Mutational analysis of a nanobody designed against a DUF2764 family protein

A phenylalanine on a helix near the N terminus is the landmark of this site on the target, a DUF2764 family protein from a Bacillota bacterium (the sequence may represent a single domain). All structures and effects on binding described here come from prediction, and none is measured.

Target sequence: MRNYFYTVAALETVRLGEKAPISEEKFLQFAEDTMDAKDYQVLLKSRWGLTEPTGSPFADRILSWEKELRLELAKARILKLDFDRAPVLPDSDGNYSLQEQVRAVMALDSPLDAERFLDNLRWSFLENMGACHFFDLEALVVYYLKLQLALRQEKFREELGRESFEKAYAAVSENFNMTTL

Starting nanobody sequence: QVKLEESGGGSVQTGGSLRLTCAASGRTSGINAMGWFRQAPGKEREFVSGIRLEEGNAGYADSVKGRFTISRDNAKNTVDLQMNSLKPEDTAIYYCAAVPPGSLRSPGDGLGYWGQGTQVTVSS

Predicted starting complex, target first:
Amino acid sequence: MRNYFYTVAALETVRLGEKAPISEEKFLQFAEDTMDAKDYQVLLKSRWGLTEPTGSPFADRILSWEKELRLELAKARILKLDFDRAPVLPDSDGNYSLQEQVRAVMALDSPLDAERFLDNLRWSFLENMGACHFFDLEALVVYYLKLQLALRQEKFREELGRESFEKAYAAVSENFNMTTL
Amino acid sequence: QVKLEESGGGSVQTGGSLRLTCAASGRTSGINAMGWFRQAPGKEREFVSGIRLEEGNAGYADSVKGRFTISRDNAKNTVDLQMNSLKPEDTAIYYCAAVPPGSLRSPGDGLGYWGQGTQVTVSS
């Protein structure tokens, strides 16, 4: 197992909703300088919205989960548009199934609140996936995916007057390909 | 500068326990993490365990999970490695490492501070 103690230890913690501690460019340069080249390529491919194999089953599982989330959102949106009487499809194998999460987000009145909900869901999934990863490639994958969420939220705050939803929505969409593509 | 001093090494029989301590001194504010590496004769230095000092998150190499526990005492600027159920394969020089306070502005600024090492010998 390859160890990235120094790389991880040098990075400041990312917190959702707060200013990102490092730019994407500086993070990737630092990662390139301190990581094995094969693992750095995995990191480069660990981006929200991508569906291509990363070279890591761990990263692939995270991105596949997000693809499933986007598929369930698309299904719920189609049903709402085509059948006004059809609710978001409830199905429960447990409290956190993607179908229940999609139902909850579809009930929100504000597209901005919906995007915040989805980012919190992505963040929570990352917390779960990274729970036992502290100084390895997987920890850096989780860090980078968290950084992407924080930078997306930071750009939204910088470009948004609180009065302009369309500007905020466009800025967020441009950074990540909105989950509801 | 940060200086690291290891203690607690020694010889023990298989199944025994040892506790290593690393004390950090000097400009210790801003150290993000401390950890332990080991080097057996003829092998490369390998990661054993690390801990983030503020958050307390600890990570372990697979070969030591369940047997070793890392802990920190931020008031004393120390990090301990409790090593239980020791095996001959754990025989090595154990090195403490710390990540310096610093900027990520310079490529290659990834080097940490290292102690001189302490020998751990586990006999059959």
């Amino acid at each position: 197992m390859r160890n990235y103690f120094y790389t991880v230890a040098a990075l400041e913690t990312v917190r959702l909703g707060e200013k990102a501690p490092i730019s994407e460019e500086k993070f990737l340069q630092f990662a390139e300088d301190t990581m094995d080249a094969k693992d750095y390529q995995v990191l480069l491919k660990s981006r929200w919205g991508l569906t291509e194999p990363t070279g890591s089953p761990f990263a692939d599982r995270i991105l596949s989960w997000e693809k499933e989330l986007r598929l369930e959102l698309a299904k719920a949106r189609i049903l709402k548009l085509d059948f006004d009487r059809a609710p978001v499809l409830p199905d429960s194998d447990g409290n956190y199934s993607l179908q229940e999460q999609v139902r909850a987000v579809m009930a929100l009145d504000s597209p901005l609140d919906a995007e915040r909900f989805l980012d919190n869901l992505r963040w929570s999934f990352l917390e779960n996936m990274g729970a036992c990863h502290f100084f390895d490639l997987e920890a850096l994958v989780v860090y980078y995916l968290k950084l992407q969420l924080a930078l997306r939220q930071e750009k939204f705050r910088e470009e948004l007057g609180r009065e302009s939803f369309e500007k905020a929505y466009a800025a967020v969409s441009e950074n990540f390909n909105m989950t509801t593509l | 500068q940060v200086k690291l001093e290891e203690s607690g090494g020694g010889s023990v029989q298989t199944g025994g326990s040892l506790r290593l301590t690393c004390a950090a001194s000097g400009r210790t504010s801003g150290i993000n993490a401390m950890g332990w590496f080991r080097q057996a004769p003829g092998k490369e230095r390998e990661f054993v365990s690390g801990i983030r000092l503020e958050e307390g998150n600890a990570g372990y190499a697979d070969s030591v999970k369940g047997r070793f526990t890392i802990s920190r005492d931020n008031a004393k600027n120390t990090v301990d490695l409790q090593m239980n159920s020791l095996k001959p394969e754990d025989t090595a020089i154990y090195y403490c490492a710390a990540v310096p306070p610093g900027s990520l502005r310079s490529p290659g600024d990834g080097l940490g501070y290292w102690g001189q090492g302490t020998q751990v010998t586990v006999s059959s």

Numbering is sequential along each chain and follows no antibody scheme. In the starting model, binder Ala33, Phe37, Phe47 and Val99 surround that phenylalanine, target Phe5. Every mutation is in the binder, and each mutant is compared with the parent sequence, meaning the best design so far.

1. The mutant G50Y, E55L, P107N replaces Gly50 (CDR2), which grazes target Phe5 and Phe135, Glu55, which hydrogen-bonds to target Thr13, and Pro107 (CDR3), which brushes target Asp33. It is predicted to destabilize the complex greatly. No reliable binding mode emerges. Tyrosine may not fit beside the two target rings, although the other mutations could contribute.

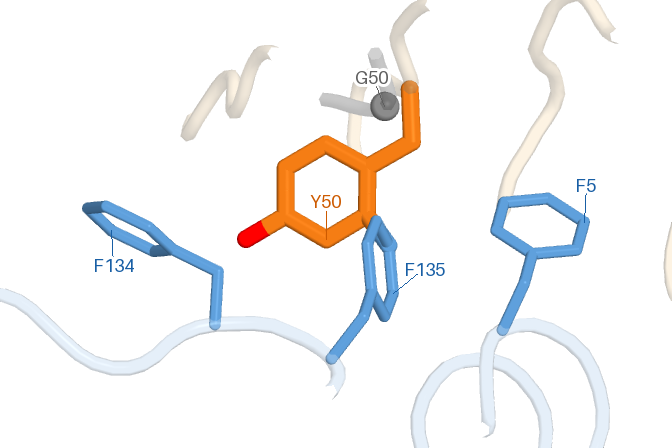
G50Y beside target Phe5, Phe134 and Phe135, with the old side chain in gray, the new one in orange and target residues in blue. These views use one predicted model apiece and draw its polar contacts as dashes; the text goes by what most predictions agree on, which may be fewer bonds.

2. G35D and D109N alter Gly35 (CDR1), which lightly contacts target Phe5, and Asp109, which has no stable partner. The predicted effect is highly unfavorable for binding. The nanobody cannot be placed with confidence, plausibly because burying a carboxylate beside an aromatic ring is costly.

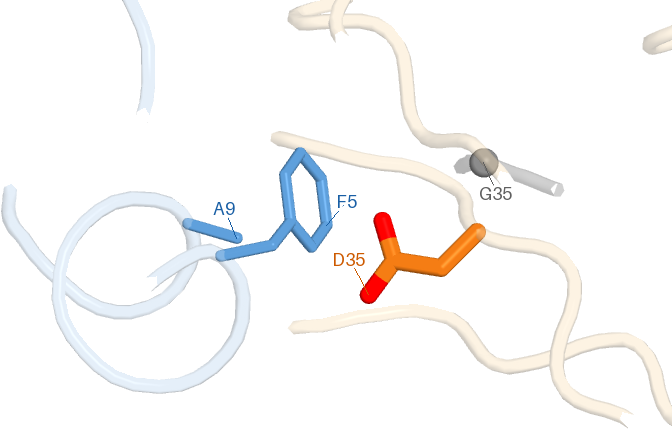
G35D with target Phe5 and Ala9.

3. A33N, L104M and L111M change Ala33, lying against target Phe5 and Ala9, Leu104, against target Ala10, Ile22 and Phe30, and Leu111, which grazes target Tyr6. Affinity will probably stay about the same, and the parent sequence is kept. Asn33 preserves the alanine's contacts, Met104 loses target Ile22, and Met111 settles against target Tyr6. Backbone hydrogen bonds to target Val8 and Ala9 disappear while one to target Phe134 forms, so gains and losses may cancel.

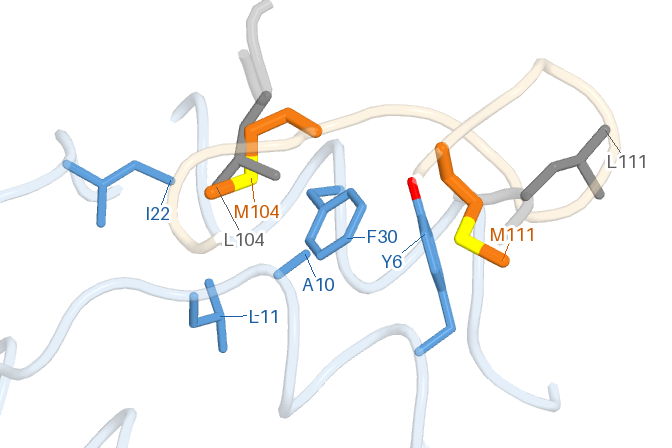
L104M and L111M with target Tyr6, Ala10, Leu11, Ile22 and Phe30.

4. In R52L, N57F, G108H, the outgoing Arg52 hydrogen-bonds to the backbone of target Val8 and Leu11 and rests on target Phe135. Asn57 contacts target Phe134, and Gly108 has no steady contact. The complex is predicted to be far less stable. No dependable pose results. Leucine may forfeit the hydrogen bonds without offering enough surface in return, but its effect is not isolated.

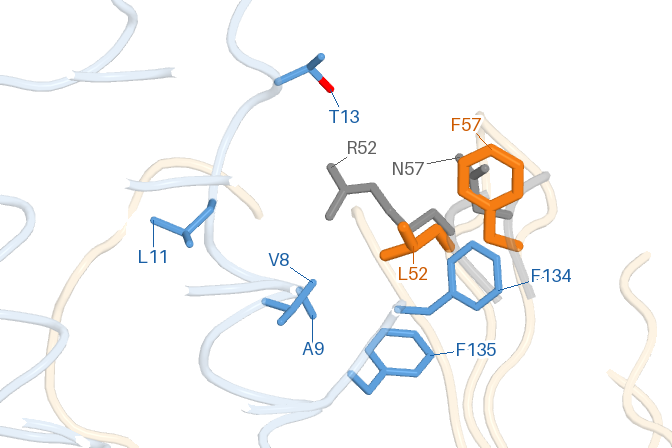
R52L and N57F with target Val8, Ala9, Leu11, Thr13, Phe134 and Phe135.

5. A33Q, G50V and L104N replace Ala33 and Gly50, both near target Phe5, and Leu104, which covers target Ala10, Ile22 and Phe30. The combination is computed to be very unfavorable for binding. The model finds no convincing arrangement. Crowding around target Phe5 and the loss of nonpolar contact at position 104 are both possible causes.

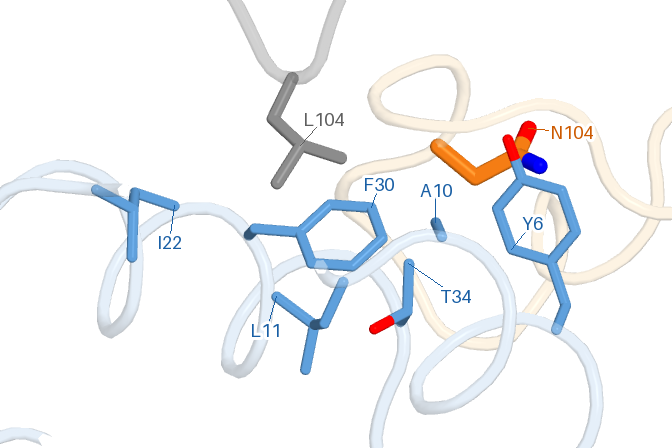
L104N, superposed on the parent's pose, with target Tyr6, Ala10, Leu11, Ile22, Phe30 and Thr34.

6. R52F and G112L remove Arg52, with its hydrogen bonds to the target backbone, and Gly112, which only brushes target Tyr6. Affinity is expected to increase, and this mutant becomes the parent sequence. Phe52 lies against target Val8, Phe134 and Phe135, and Leu112 against target Phe5 and Tyr6. The added hydrophobic burial apparently outweighs the lost hydrogen bonds, including that from Glu55 to target Thr13, though neither mutation can be credited alone.

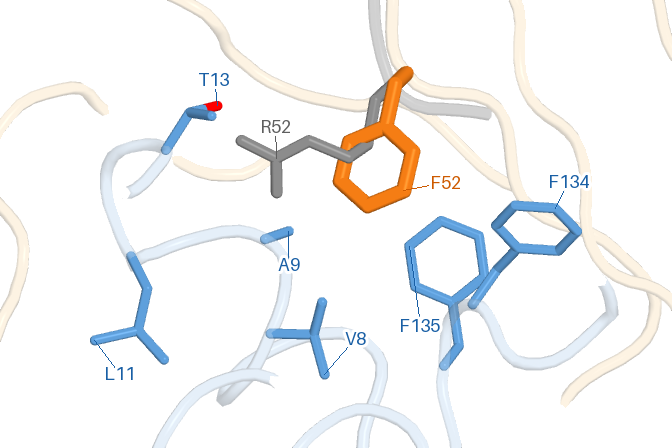
R52F with target Val8, Ala9, Leu11, Thr13, Phe134 and Phe135.

7. F52W, L104Q and P107S alter the new Phe52 in its aromatic cluster, Leu104, now touching target Ala10, Ile22, Lys26 and Phe30, and Pro107, which rests on target Asp33. The mutant is predicted to destabilize the complex severely. The pose shifts: Trp52 gains target Ala9 but loses Phe134, Gln104 retains only target Ala10, and Ser107 makes no lasting contact. The larger ring and the weakened CDR3 contacts may both displace the nanobody.

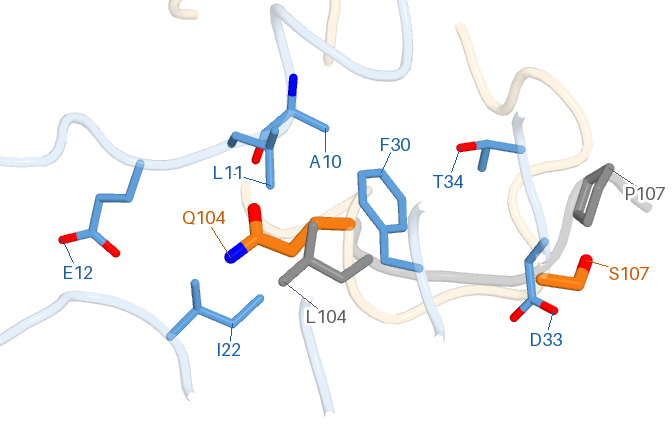
L104Q and P107S with target Ala10, Leu11, Glu12, Ile22, Phe30, Asp33 and Thr34.

8. G35I and L112I change Gly35, at the edge of target Phe5, and Leu112, which contacts target Phe5 and Tyr6. The modelled effect is strongly unfavorable for binding. No trustworthy pose is obtained. Since the mutant carrying Asp35 behaves similarly, lack of room at position 35 is a likelier explanation than charge alone, although the branching of Ile112 may also matter.

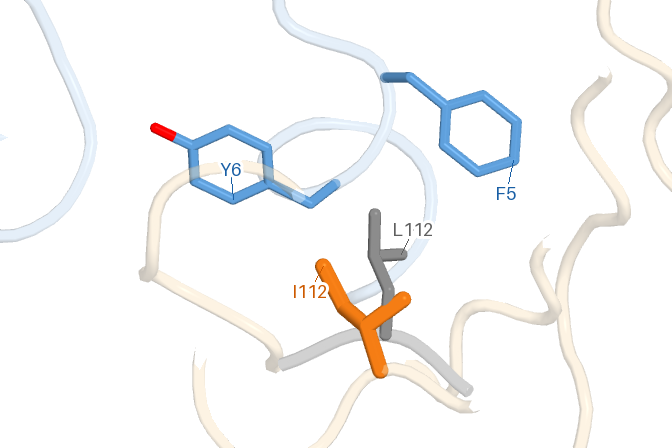
L112I, superposed on the parent's pose, with target Phe5 and Tyr6.

9. E55T, P100S and S103V replace Glu55 and Pro100, neither in steady contact with the target, and Ser103, which grazes target Ala10. Affinity will probably rise, and all three mutations pass into the parent sequence. Thr55 and Ser100 remain unpartnered, and Val103 merely brushes target Glu12. Elsewhere, Pro101 gains target Ala10 and Pro107 gains target Leu11 and Ile22, while Leu104 loses its steady contacts and Leu112 leaves target Phe5. The mutated residues' own contacts do not explain the gain, which may reflect a reshaped CDR3.

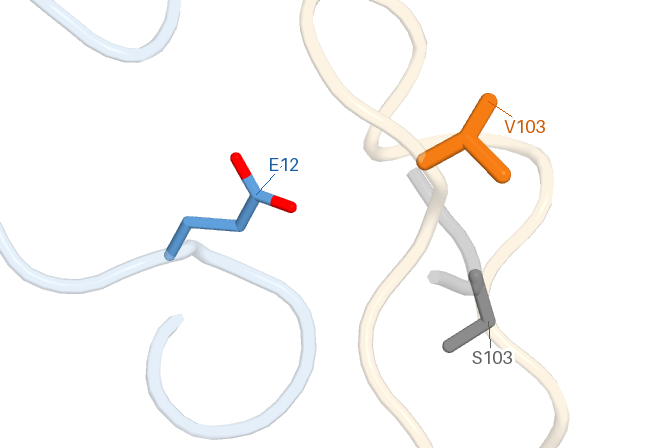
S103V with target Glu12, the parent superposed on the mutant's pose.

10. G35A, G50P and L104F enlarge the two glycines bordering target Phe5 and the now disengaged Leu104. The complex is predicted to be less stable. Ala35 and Pro50 both meet target Phe5, Pro50 also meets target Phe135, and Phe104 reaches target Ile22. However, Phe47 loses target Phe135, and Pro107 loses target Leu11 and Ile22. Even small additions near Phe5 may displace existing contacts.

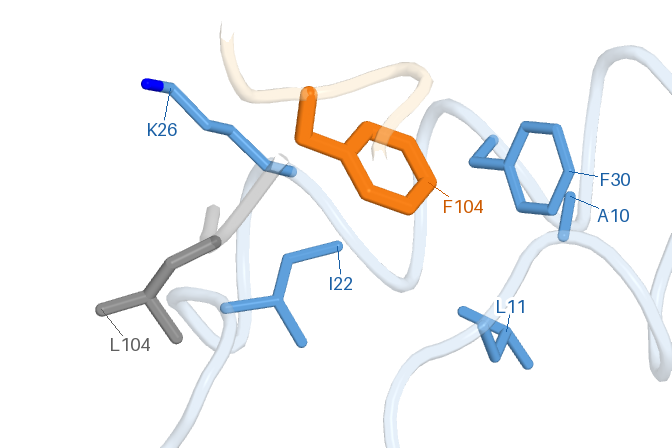
L104F with target Ala10, Leu11, Ile22, Lys26 and Phe30, the parent superposed on the mutant's pose.

11. A97L and P101G alter Ala97, marginally in contact with target Phe5, and Pro101, which sits against target Ala10. The predicted effect is unfavorable for binding. Leu97 reaches target Phe5, but Gly101 only skims target Ala9, Ala10 and Glu12. Despite gains elsewhere, Ala33 and Phe47 both lose target Phe135. Removing the proline may loosen CDR3, or the leucine may crowd the pocket.

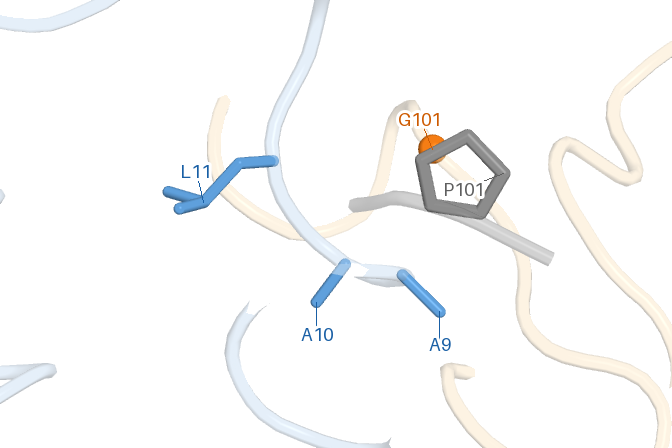
P101G with target Ala9, Ala10 and Leu11.

12. N32W, N57D and G108D replace Asn32, hydrogen-bonded to the backbone of target Ala9, Asn57, against target Phe134, and Gly108, which grazes target Tyr6 and Phe30. Affinity will probably decrease. Trp32 trades the hydrogen bond for contact with target Leu11 and Glu12, Asp57 keeps target Phe134, and Asp108 has no stable partner. Pro107 again loses target Leu11 and Ile22. The missing backbone anchor, or a charge beside Phe134, could be responsible.

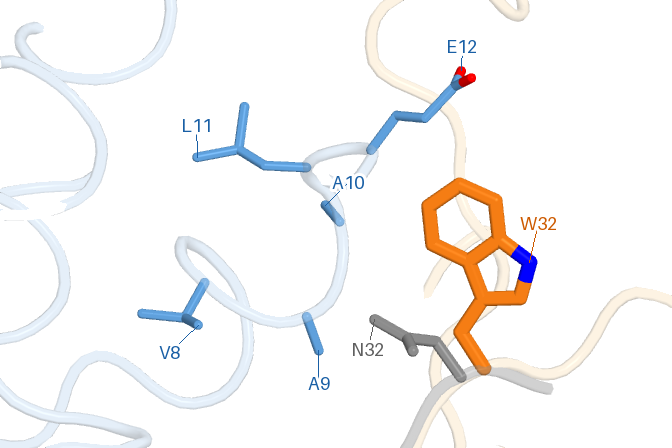
N32W with target Val8, Ala9, Ala10, Leu11 and Glu12.

13. G50L, A58I and L104S change Gly50, near target Phe5 and Phe135, Ala58, which brushes target Phe134, and the unpartnered Leu104. The mutant is computed to destabilize the complex greatly. Its placement is uncertain. Crowding at position 50 is the simplest inference, given the other mutants enlarged there.

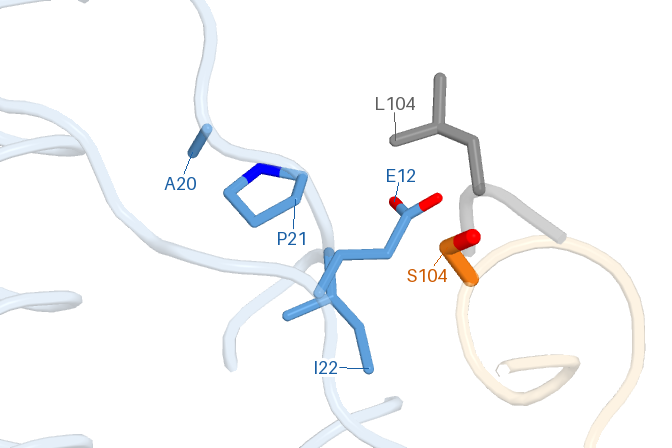
L104S with target Glu12, Ala20, Pro21 and Ile22.

14. G50L, I51M and G110F alter the same Gly50, Ile51, which lightly touches target Phe135, and Gly110, whose backbone hydrogen-bonds to target Tyr6. The prediction is very unfavorable for binding. Again no credible pose appears. The recurring Leu50 is the natural suspect, so little can be concluded about the other two mutations.

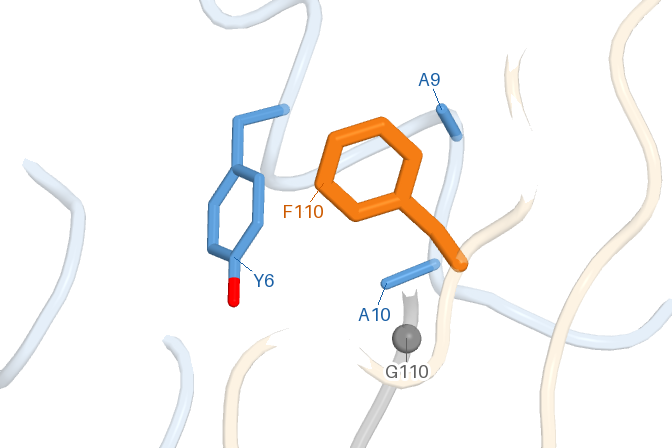
G110F with target Tyr6, Ala9 and Ala10.

15. L104Q, G108E and G110K replace the unpartnered Leu104, along with Gly108 and Gly110, which respectively graze and hydrogen-bond to target Tyr6. Affinity is expected to increase, and the mutant becomes the parent sequence. Gln104 lies along target Ile22 and Lys26 and hydrogen-bonds to the backbone of target Ser23, while Glu108 and Lys110 make no persistent contact. Val103 gains target Ala10 and Ile22 as Pro107 withdraws. Unlike in mutant 7, glutamine here displaces no engaged leucine and finds a polar partner, which may explain the difference, although the accompanying mutations also differ.

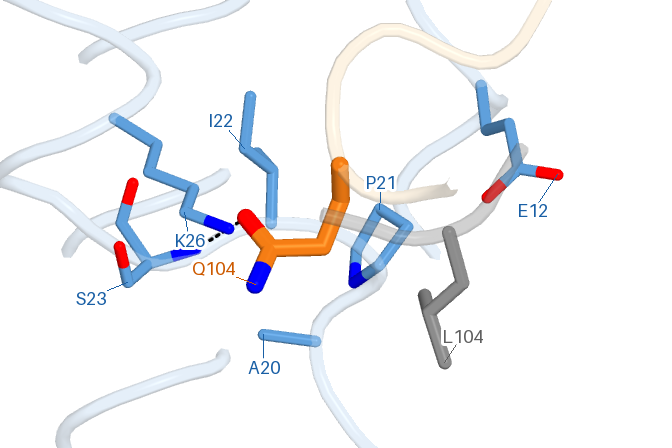
L104Q with target Glu12, Ala20, Pro21, Ile22, Ser23 and Lys26.

16. G50R and L111F change Gly50, beside target Phe5 and Phe135, and Leu111, which now rests on target Tyr6. The complex is predicted to be much less stable. No reliable pose is found. Arginine probably overfills position 50 and brings charge among aromatic rings, obscuring any effect of Phe111.

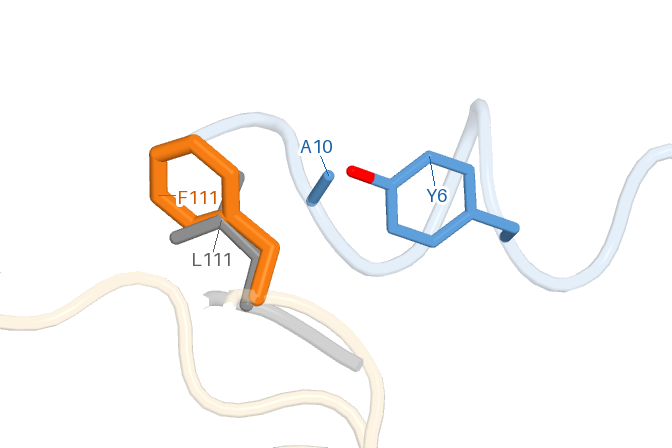
L111F, superposed on the parent's pose, with target Tyr6 and Ala10.

The best design is mutant 15, which carries R52F, E55T, P100S, S103V, L104Q, G108E, G110K and G112L. It is predicted to bind far better than the starting nanobody, with a confidently modelled interface.

Final sequence: QVKLEESGGGSVQTGGSLRLTCAASGRTSGINAMGWFRQAPGKEREFVSGIFLETGNAGYADSVKGRFTISRDNAKNTVDLQMNSLKPEDTAIYYCAAVSPGVQRSPEDKLLYWGQGTQVTVSS

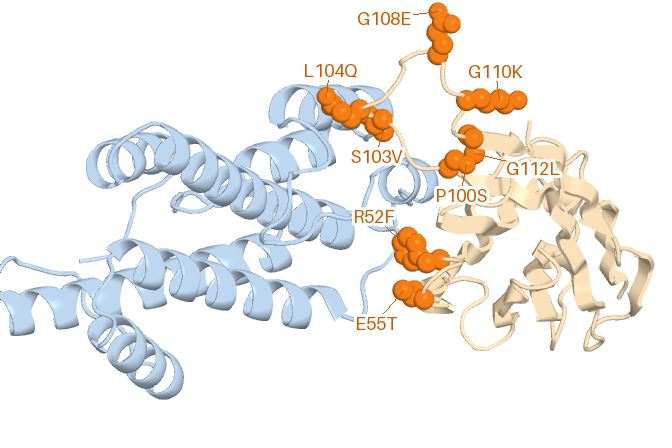
The final complex, with the target in pale blue, the binder in pale orange and side chains that differ from the start as orange spheres.

The predictions favor a largely hydrophobic binding surface. Binder Ala33, Phe37, Phe47 and Val99 enclose target Phe5, leucines at 111 and 112 cover target Tyr6, and phenylalanine at 52 bridges target Val8, Phe134 and Phe135. The compact nonpolar Pro101 and Val103 meet target Ala10, with Val103 extending to target Ile22 and Phe30. Polar groups suit places where a partner awaits: Asn32, the Gly102 backbone and Gln104 hydrogen-bond to the target backbone at Ala9, Ala10 and Ser23, respectively, and Arg105 forms a salt bridge with target Glu12.

Because the mutations come in groups, single-position preferences remain inferences. The most consistent is to keep glycine at binder positions 35 and 50, since every mutant with a side chain at either has weaker predicted binding. More tentatively, the predictions disfavor leucine or tryptophan at 52 and the removal of Asn32 or Pro101.